# Shaping a nanobody against an antibiotic biosynthesis monooxygenase

The surface this nanobody covers on its target, an antibiotic biosynthesis monooxygenase, is built mostly from helices, with a few loop residues alongside. It mixes hydrophobic side chains with charged ones, most of them acidic.

Target sequence: MIARVWRGWTEPADADEYEAFVTETVFPDAKHEIADLESFEVLRRDAGGEVEFVTIARFASWDGVEAFAGEDHETAHVPDRAEELLARYEETVAHYEVRS

Starting nanobody: EVQLVESGGGVVQPGGSLRLSCAASGFTFGEYEMSWVRQAPGKGPEWVSSISWDGGSTLYADSVKGRFTISRDNSKNTLYLQMNSLRPEDTALYYCAKERAFRPGFHYSSQGTLVTVSS

Here is the predicted structure of the unmutated complex.
């Protein structure tokens, strides 16, 4: 099992719209298309004038990761709507092997 | 599960017409841009036409302008392609594609519908 972990930040005014987009549209769309997407979590905290989001997606295989992110899975390929809502984000994405 | 199922393909003579349909399920159809893409034997995919979520904006490849018309009926979750004045070079597997929300690009159907234009 592979965990894909990524961080982005919004202005406070955009945080609720971004959260709804990610939780209600982005990951549900991915789960409908990608059988190897096992689960996802969206974490949120206030971070000194910005709102920080962490997304954790768990995949059964690297095929699932590539279906989600494309072949260049270590680069963040951000959808236009997310790009408009995010103030800044990590340009690269970390992947972890799940050990427990 | 996103499902896109095409129909309406067949064999037609040059100058003929066909109407393709794409039945969509497993997502809120009216929220997404939709496209038609074709793949001729031995060639890569070629974009044909796109239509906005509400049907208010359409785009066409130069090779099909004036001959093909894309449309959608959001009450029936169906995408259409009216193909007129068909030519042998229009022979291809035609499939519909849905805009993705989780990364740039489109989700393509796996099956498509075959259009063969020959005398």
């Amino acid at each position: 099992m592979i965990a894909r972990v990524w961080r982005g930040w919004t202005e406070p005014a955009d945080a609720d719209e971004y959260e709804a987009f990610v939780t209600e549209t982005v990951f549900p769309d991915a789960k409908h298309e990608i059988a190897d997407l096992e689960s996802f979590e969206v974490l949120r905290r206030d971070a000194g004038g910005e709102v920080e989001f962490v997304t954790i997606a768990r995949f059964a295989s690297w095929d699932g990761v590539e279906a989600f992110a494309g072949e260049d899975h270590e680069t963040a390929h951000v959808p236009d709507r997310a790009e408009e809502l995010l103030a800044r984000y990590e340009e690269t994405v970390a992947h972890y092997e799940v050990r427990s | 599960e996103v499902q896109l199922v095409e129909s309406g393909g067949g064999v037609v003579q040059p100058g003929g017409s066909l109407r393709l349909s794409c039945a969509a399920s497993g997502f809120t159809f009216g929220e997404y841009e939709m496209s038609w893409v074709r793949q001729a034997p031995g060639k890569g995919p070629e974009w044909v036409s796109s239509i906005s979520w509400d049907g208010g904006s359409t785009l066409y490849a130069d090779s099909v302008k004036g001959r093909f018309t894309i449309s959608r009926d959001n009450s029936k979750n169906t995408l259409y392609l009216q193909m007129n004045s068909l030519r042998p070079e229009d022979t291809a597997l035609y499939y519909c594609a849905k805009e993705r929300a989780f990364r740039p690009g489109f989700h393509y159907s796996s099956q498509g519908t075959l259009v063969t234009v020959s005398s």

Numbering runs sequentially along each chain and follows no antibody scheme. At the start, binder K98 and R100 form salt bridges with target D29 and E33, respectively, while binder F102 lies against a patch that includes target V26, I34 and F68.

Every structure and outcome here is a computed prediction, and binding has not been measured. Each candidate is made from the running best and compared with it.

## 1. Is R103K likely to be harmful to binding?

No, it is predicted to help, and it becomes the running best. Like the arginine, the lysine hydrogen-bonds to the backbone of target A67 and rests on A69. It also reaches target G70, and its backbone bonds to target H77. Binder W53 gains a hydrogen bond to target E84, and binder A101 meets target P79. The slimmer lysine may let the binder's third variable loop seat better.

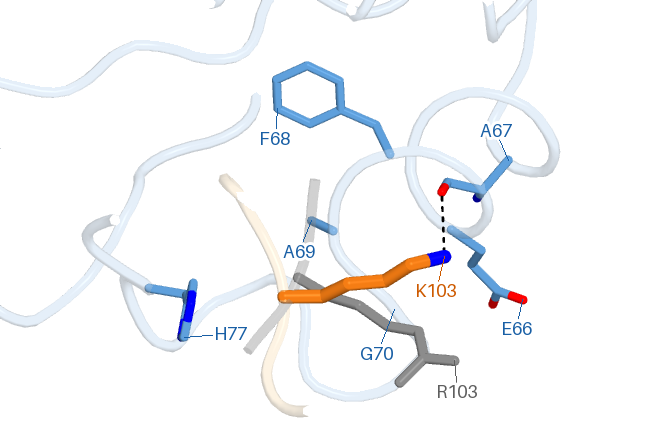
R103K near target A67, A69, G70 and H77, with the old binder laid onto the new pose, the old side chain gray, the new one orange and the target's residues blue. Dashes in these pictures mark polar contacts in a single prediction; the text counts only contacts that most of the models share.

## 2. Will K103G let the binder engage the target more strongly?

No, the prediction is less strongly, so K103 stays. Glycine makes a backbone hydrogen bond with target F68 but gives up the lysine's contacts with target A67, A69, G70 and H77. Without a side chain here, the loop probably has more freedom and less grip.

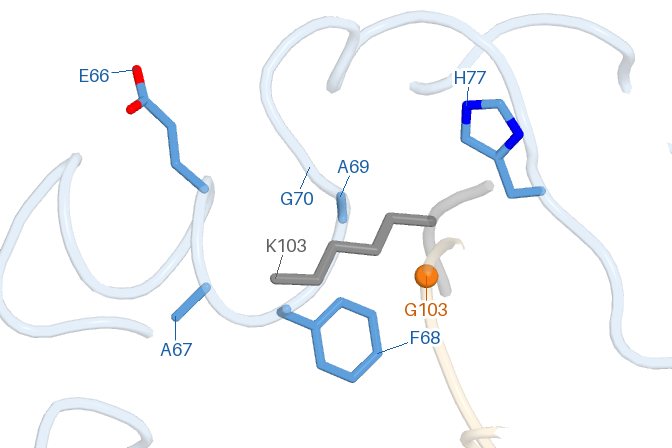
K103G beside target A67, F68, A69, G70 and H77.

## 3. Is W53Q a neutral change as far as binding goes?

No, it is predicted to be severely detrimental, and W53 is kept. This tryptophan, in the second variable loop, lies against target R81 and hydrogen-bonds to target E84. With glutamine, the binder cannot be placed reliably. Glutamine can also form hydrogen bonds, so the likelier loss is the broad ring, a good partner for arginine.

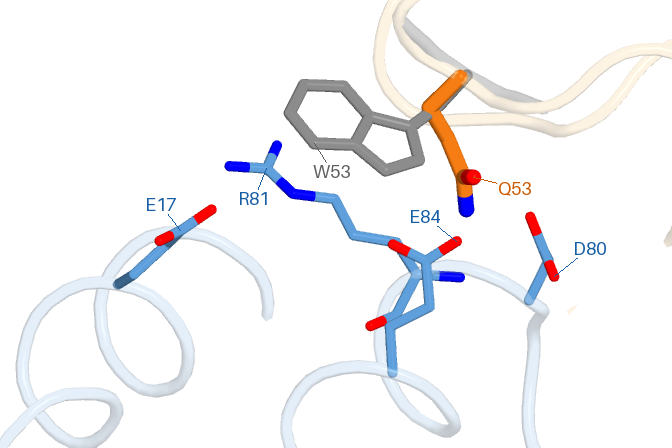
W53Q, laid onto the earlier design's pose, near target D80, R81 and E84.

## 4. Would F27N with K103W likely compromise the binder's hold?

Yes, a much weaker hold is predicted, and both edits are dropped. Beforehand, binder F27 only grazes target D29, while binder K103 fits along target A67, A69 and G70. The candidate has no dependable pose, so contacts cannot show which edit is responsible.

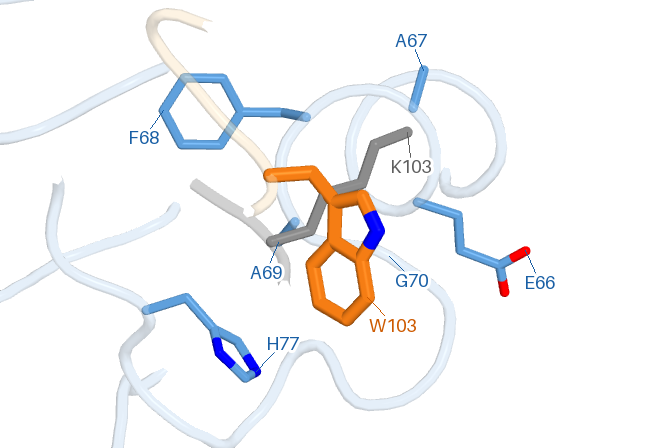
K103W beside target A67, A69, G70 and H77.

## 5. Are F27W, E31D and P104E together likely to harm binding?

Yes, the predicted harm is large, and none is kept. Binder E31 rests on target F21 and T25 and forms a salt bridge with target R81, while binder F27 and P104 merely brush target D29 and H77. No convincing pose emerges after the edits. Aspartate may be too short, or the added acid unwelcome on this surface, but the effects cannot be separated.

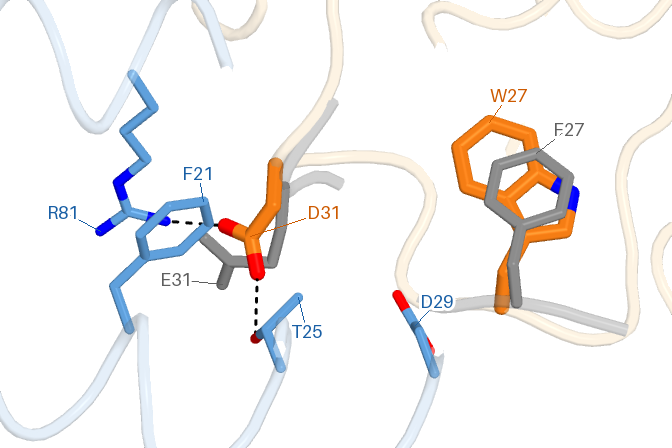
E31D and F27W with target F21, T25, D29 and R81.

## 6. Will W53R with K103F let the binder engage more strongly?

No, far weaker engagement is expected, and the running best stands. The pair replaces both the ring against target R81 and the lysine bonded to target A67, leaving the binder's placement uncertain. An arginine facing target R81 could be repelled, though neither edit is tested alone.

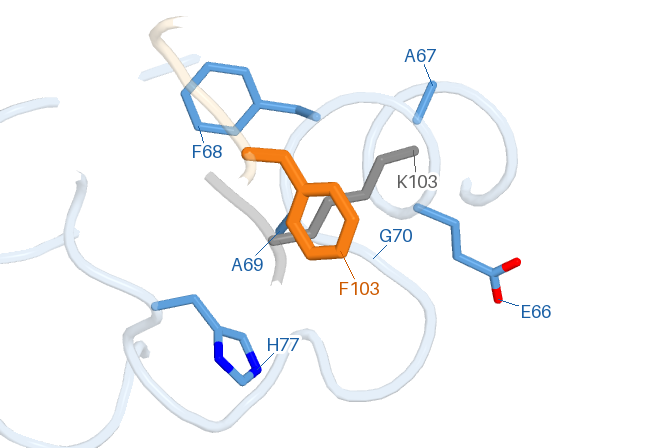
K103F near target A67, F68, A69 and G70.

## 7. Are E99I, A101V and F102Y together neutral for binding?

No, they are computed to be highly detrimental and are discarded. In the running best, binder E99 hydrogen-bonds to the backbone of target D80 and joins binder A101 against target P79. Binder F102 sits among target V26, F27 and F68. Isoleucine cannot make that side-chain bond, and tyrosine brings a hydroxyl to a greasy patch, but without a trustworthy pose these remain guesses.

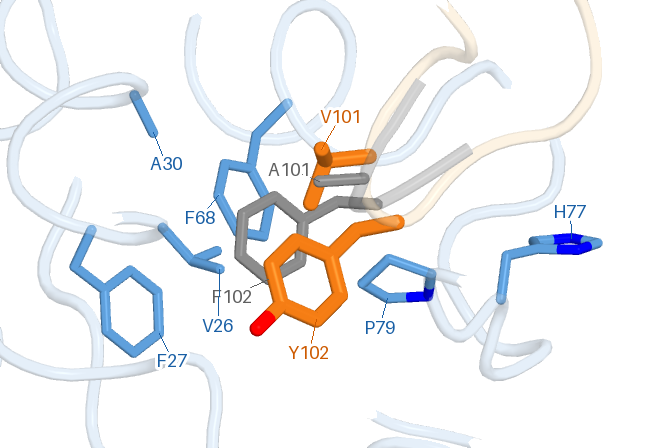
F102Y and A101V with target V26, F27, F68 and P79.

## 8. Would E33D in the binder likely compromise its hold?

Yes, the modelled hold loosens, so the glutamate stays. Binder E33 lies close to the like charge of target D80, whereas aspartate makes no lasting contact. That might seem a relief, but the pose shifts. Binder K98 gains a salt bridge with target D29, while binder E31 stops nestling against target F21 and T25 and approaches the acidic target E24. These knock-on changes may explain the net loss.

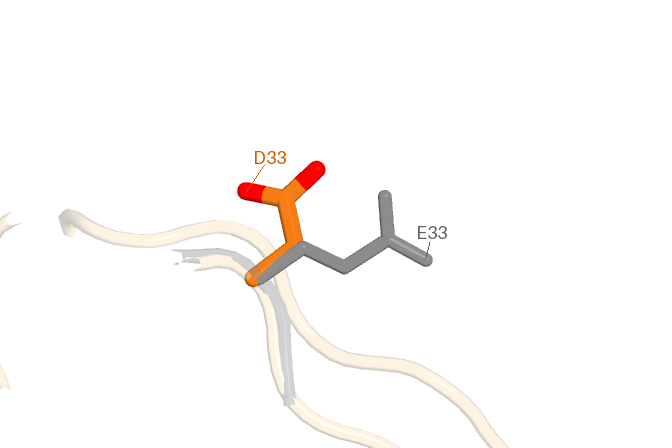
Binder E33D, with the old binder laid onto the new pose and no target residue near enough to draw.

## 9. Are A101F, F102G and P104R likely to be harmful to binding?

Yes, they are predicted to be harmful and are not adopted. The binder's ring effectively moves back one position, with F101 covering target V26, D29, A30, E33 and F68 while G102 hardly reaches the surface. Binder R104 leans on target H77, but binder K103 loses its backbone bond to that residue. This loss, or glycine's flexibility, may outweigh the new packing.

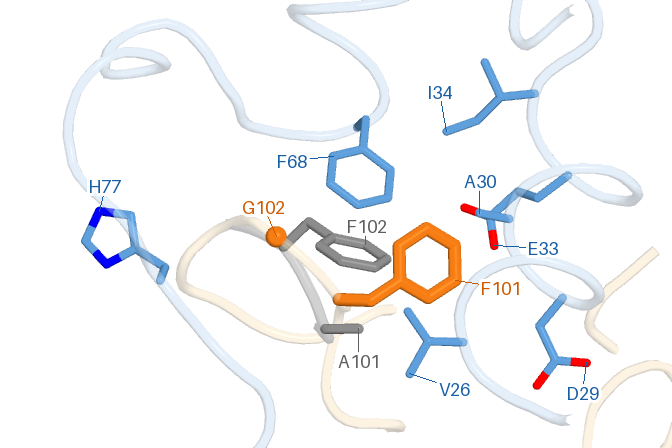
A101F and F102G with target V26, D29, A30, E33 and F68.

## 10. Will E31M with R100N let the binder engage more strongly?

Yes, stronger engagement is predicted, and both edits enter the running best. Binder M31 still lies on target F21 and T25, though the salt bridge to target R81 is gone. Binder N100 keeps the backbone bond to target H77, and binder E1 and V2 gain backbone bonds to target H32 and E33. Methionine plausibly suits an aromatic neighbour better than glutamate does, but either edit could supply the gain.

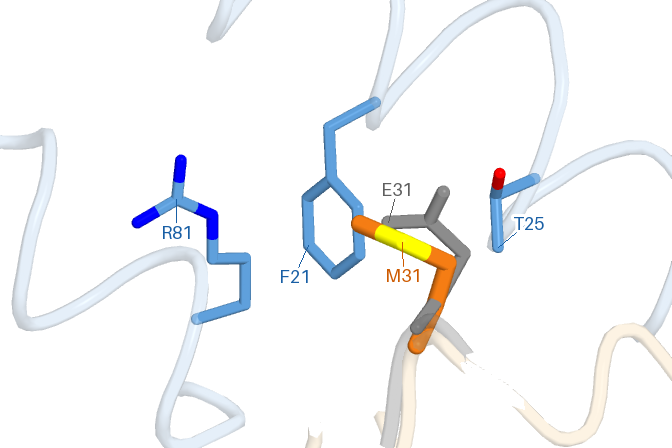
E31M beside target F21, T25 and R81.

## 11. Is G26T with A101L a neutral change for binding?

No, it is predicted to be very detrimental and is set aside. Binder L101 keeps the alanine's contact with target V26 and adds target P79, while binder T26 only skims target H32. However, binder V2 loses its bond to target E33, and binder Y32 comes off target V26. The added bulk may be displacing neighbours.

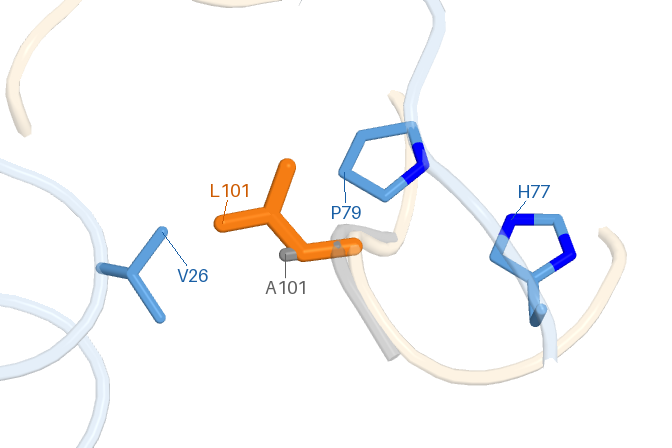
A101L with target V26, H77 and P79.

## 12. Would G26T, A101L and H107K likely compromise the hold?

Yes, the computed hold is far weaker, and the running best is unchanged. Binder T26 and L101 behave as in the previous candidate, with the same losses, and binder F102 also parts from target F27. Binder K107 just reaches target E33, where histidine has no steady contact, but it does not rescue the pair.

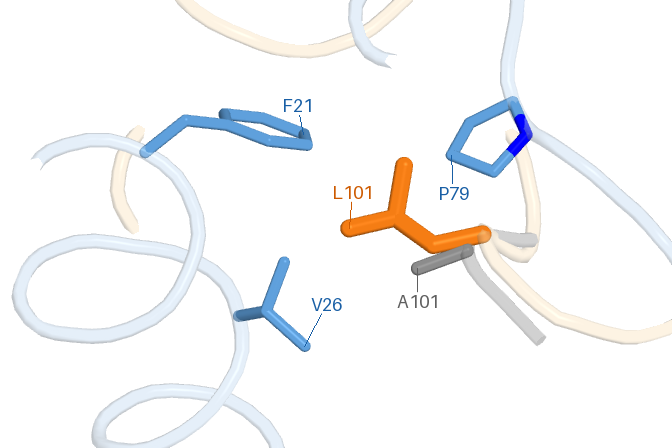
A101L with target F21, V26 and P79.

## 13. Are W53Q, E99I and N100L likely to harm binding?

Yes, severe harm is expected, and all three are dropped. The original residues contact target R81 and E84, P79 and D80, and H77, respectively, but the candidate finds no reliable pose. W53Q is very damaging alone and could account for this, so little is learned about the other two.

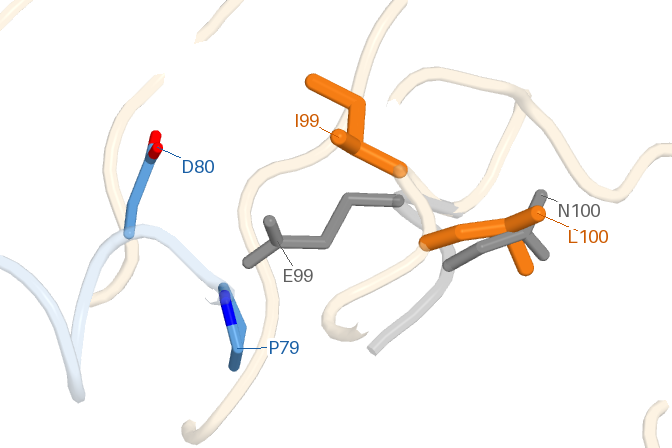
E99I and N100L, laid onto the earlier design's pose, near target P79 and D80.

## 14. Will F27S in the binder let it engage more strongly?

No, much weaker engagement is predicted, so the phenylalanine stays. Serine gains a hydrogen bond to target D29, which the ring scarcely touches. Yet binder T28 loses its hydrogen bonds to that same aspartate, and binder M31 leaves target T25. The ring may support the shape of the first variable loop, positioning its neighbours.

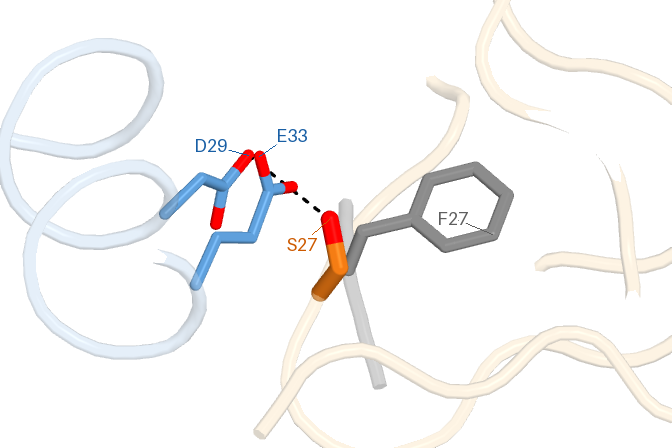
Binder F27S near target D29 and E33.

## 15. Are W53N, F102T and K103T together neutral for binding?

No, they are modelled as strongly detrimental, and none is carried forward. They replace the tryptophan on target R81, the phenylalanine among target V26, F27 and F68, and the lysine along target A67 to G70. With no credible pose to inspect, the blame cannot be divided.

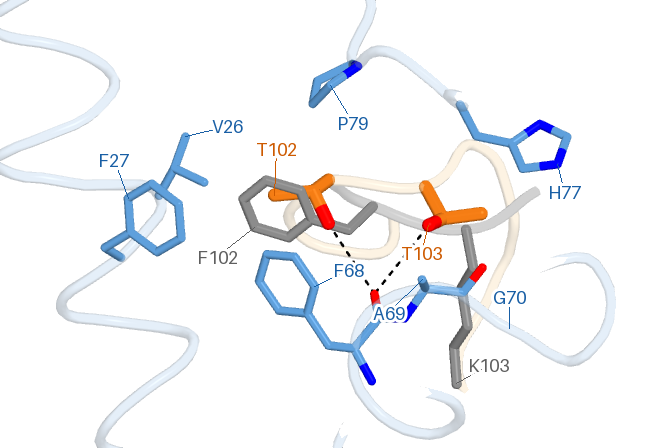
F102T and K103T with target V26, F27, F68, A69 and G70.

## 16. Would G26T, A101L and F102T likely compromise the hold?

Unlikely; the hold is predicted to tighten, and this becomes the running best. Binder L101 rests on target F21 and P79, where alanine touches target V26. Binder T102 stays against target F68 and adds a hydrogen bond to its backbone, and binder K103 now touches that residue too. Binder T26 remains marginal, near target H32.

Only F102T separates this from candidate 11, so it makes the difference in this setting. A smaller side chain at 102 may give the leucine room while tying the loop to the target's backbone.

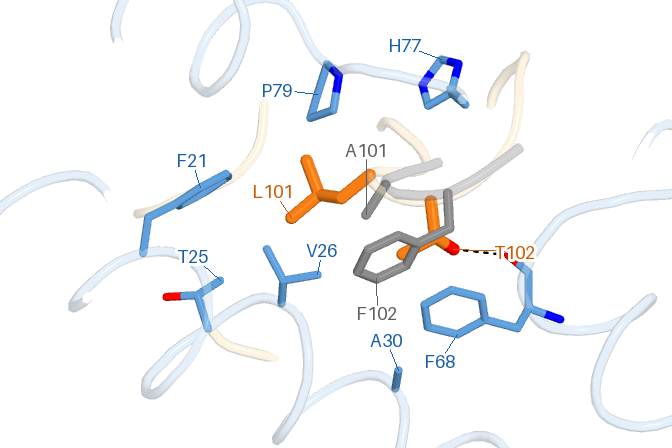
F102T and A101L with target F21, V26, F68 and P79.

## 17. Is H107K likely to be harmful to binding?

No, a benefit is predicted, and it joins the running best. Histidine only brushes target E33, whereas lysine forms a salt bridge with it, as binder K98 now does too. A long, positively charged side chain suits this acid. The same edit makes no such bridge in candidate 12, suggesting that it depends on how the loop is seated.

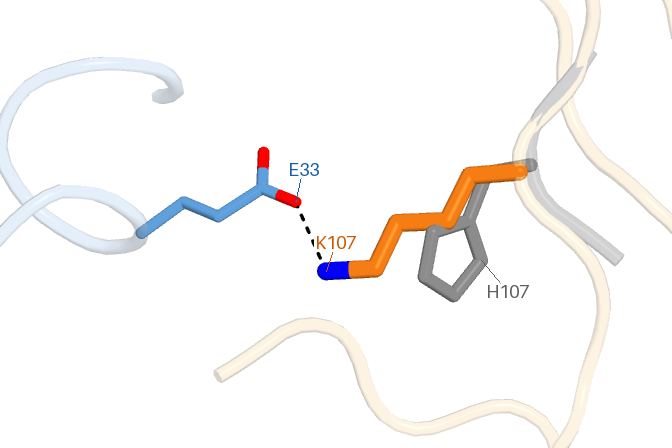
H107K beside target E33.

## 18. Will binder F27S, in this setting, strengthen engagement?

No, weaker engagement is expected, and the edit is rejected. Binder F27 now lies against target D29, while serine makes no persistent contact. Binder T28 loses its backbone bond to target D29, binder Y32 loses its packing there, and the bridge from binder K107 to target E33 breaks. Again, the ring appears to organise its surroundings.

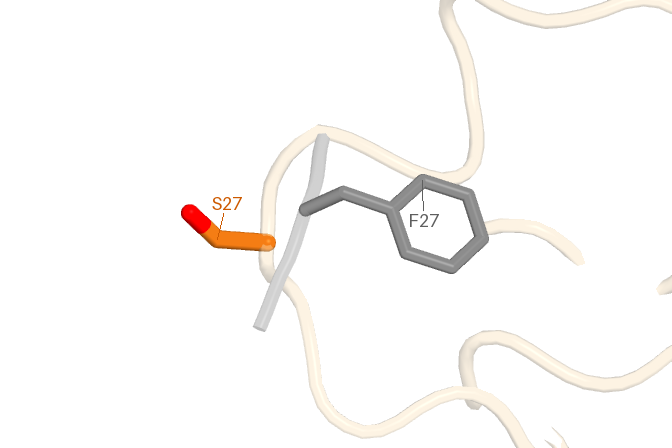
Binder F27S, with the old binder laid onto the new pose and no target residue close enough to show.

## 19. Is K103S a neutral change as far as binding goes?

No, it is predicted to be detrimental, so K103 remains. Serine keeps the contact with target A69 and the backbone bond to target H77, but loses the bond to target A67 and the packing on target F68 and G70. It seems too short to span this stretch.

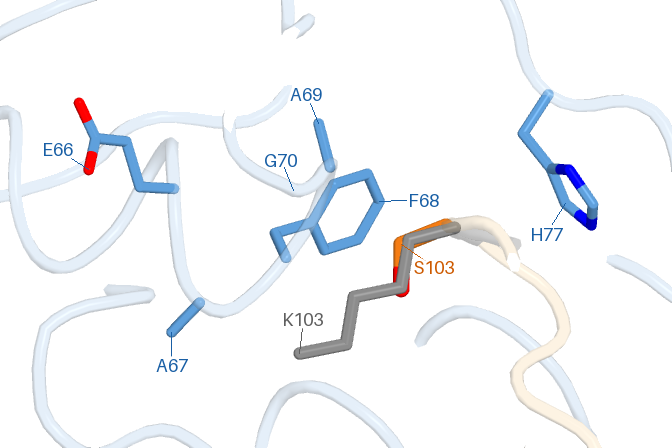
K103S beside target A67, F68, A69, G70 and H77.

## Which design comes out best?

Candidate 17 is the overall best, with far better predicted binding than the start. It carries G26T, E31M, R100N, A101L, F102T, R103K and H107K.

Final sequence: EVQLVESGGGVVQPGGSLRLSCAASTFTFGMYEMSWVRQAPGKGPEWVSSISWDGGSTLYADSVKGRFTISRDNSKNTLYLQMNSLRPEDTALYYCAKENLTKPGFKYSSQGTLVTVSS

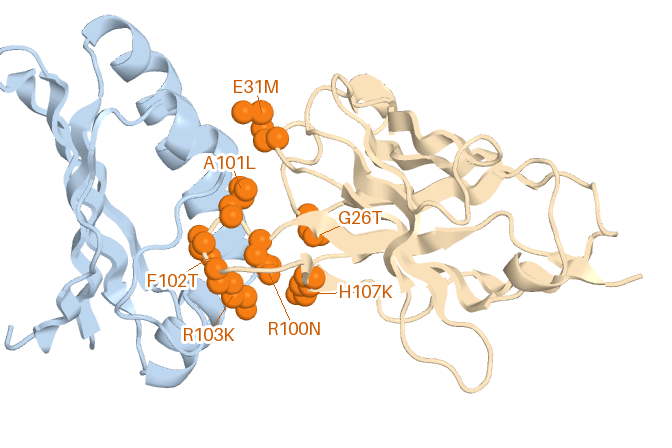
The whole final complex, with the target pale blue, the binder pale orange and the side chains that differ from the start shown as orange spheres.

## What does this target want from a binder?

The predictions favor hydrophobic side chains at binder 31 and 101, with methionine on target F21 and T25 and leucine on target F21, V26 and P79. The leucine succeeds only alongside threonine at binder 102, which bonds to the backbone of target F68. They also favor lysine at binder 103 to span target A67 to G70, and lysines at binder 98 and 107 to pair with target E33. Two binder rings are worth keeping: W53 against target R81, and F27, which seems to help binder T28 and Y32 meet target D29.

The predictions argue against glycine or serine at binder 103, serine at 27, glutamine at 53 and aspartate at 33. They also disfavor binder L101 next to F102, at least with T26 present, so neighbouring loop positions are best chosen together.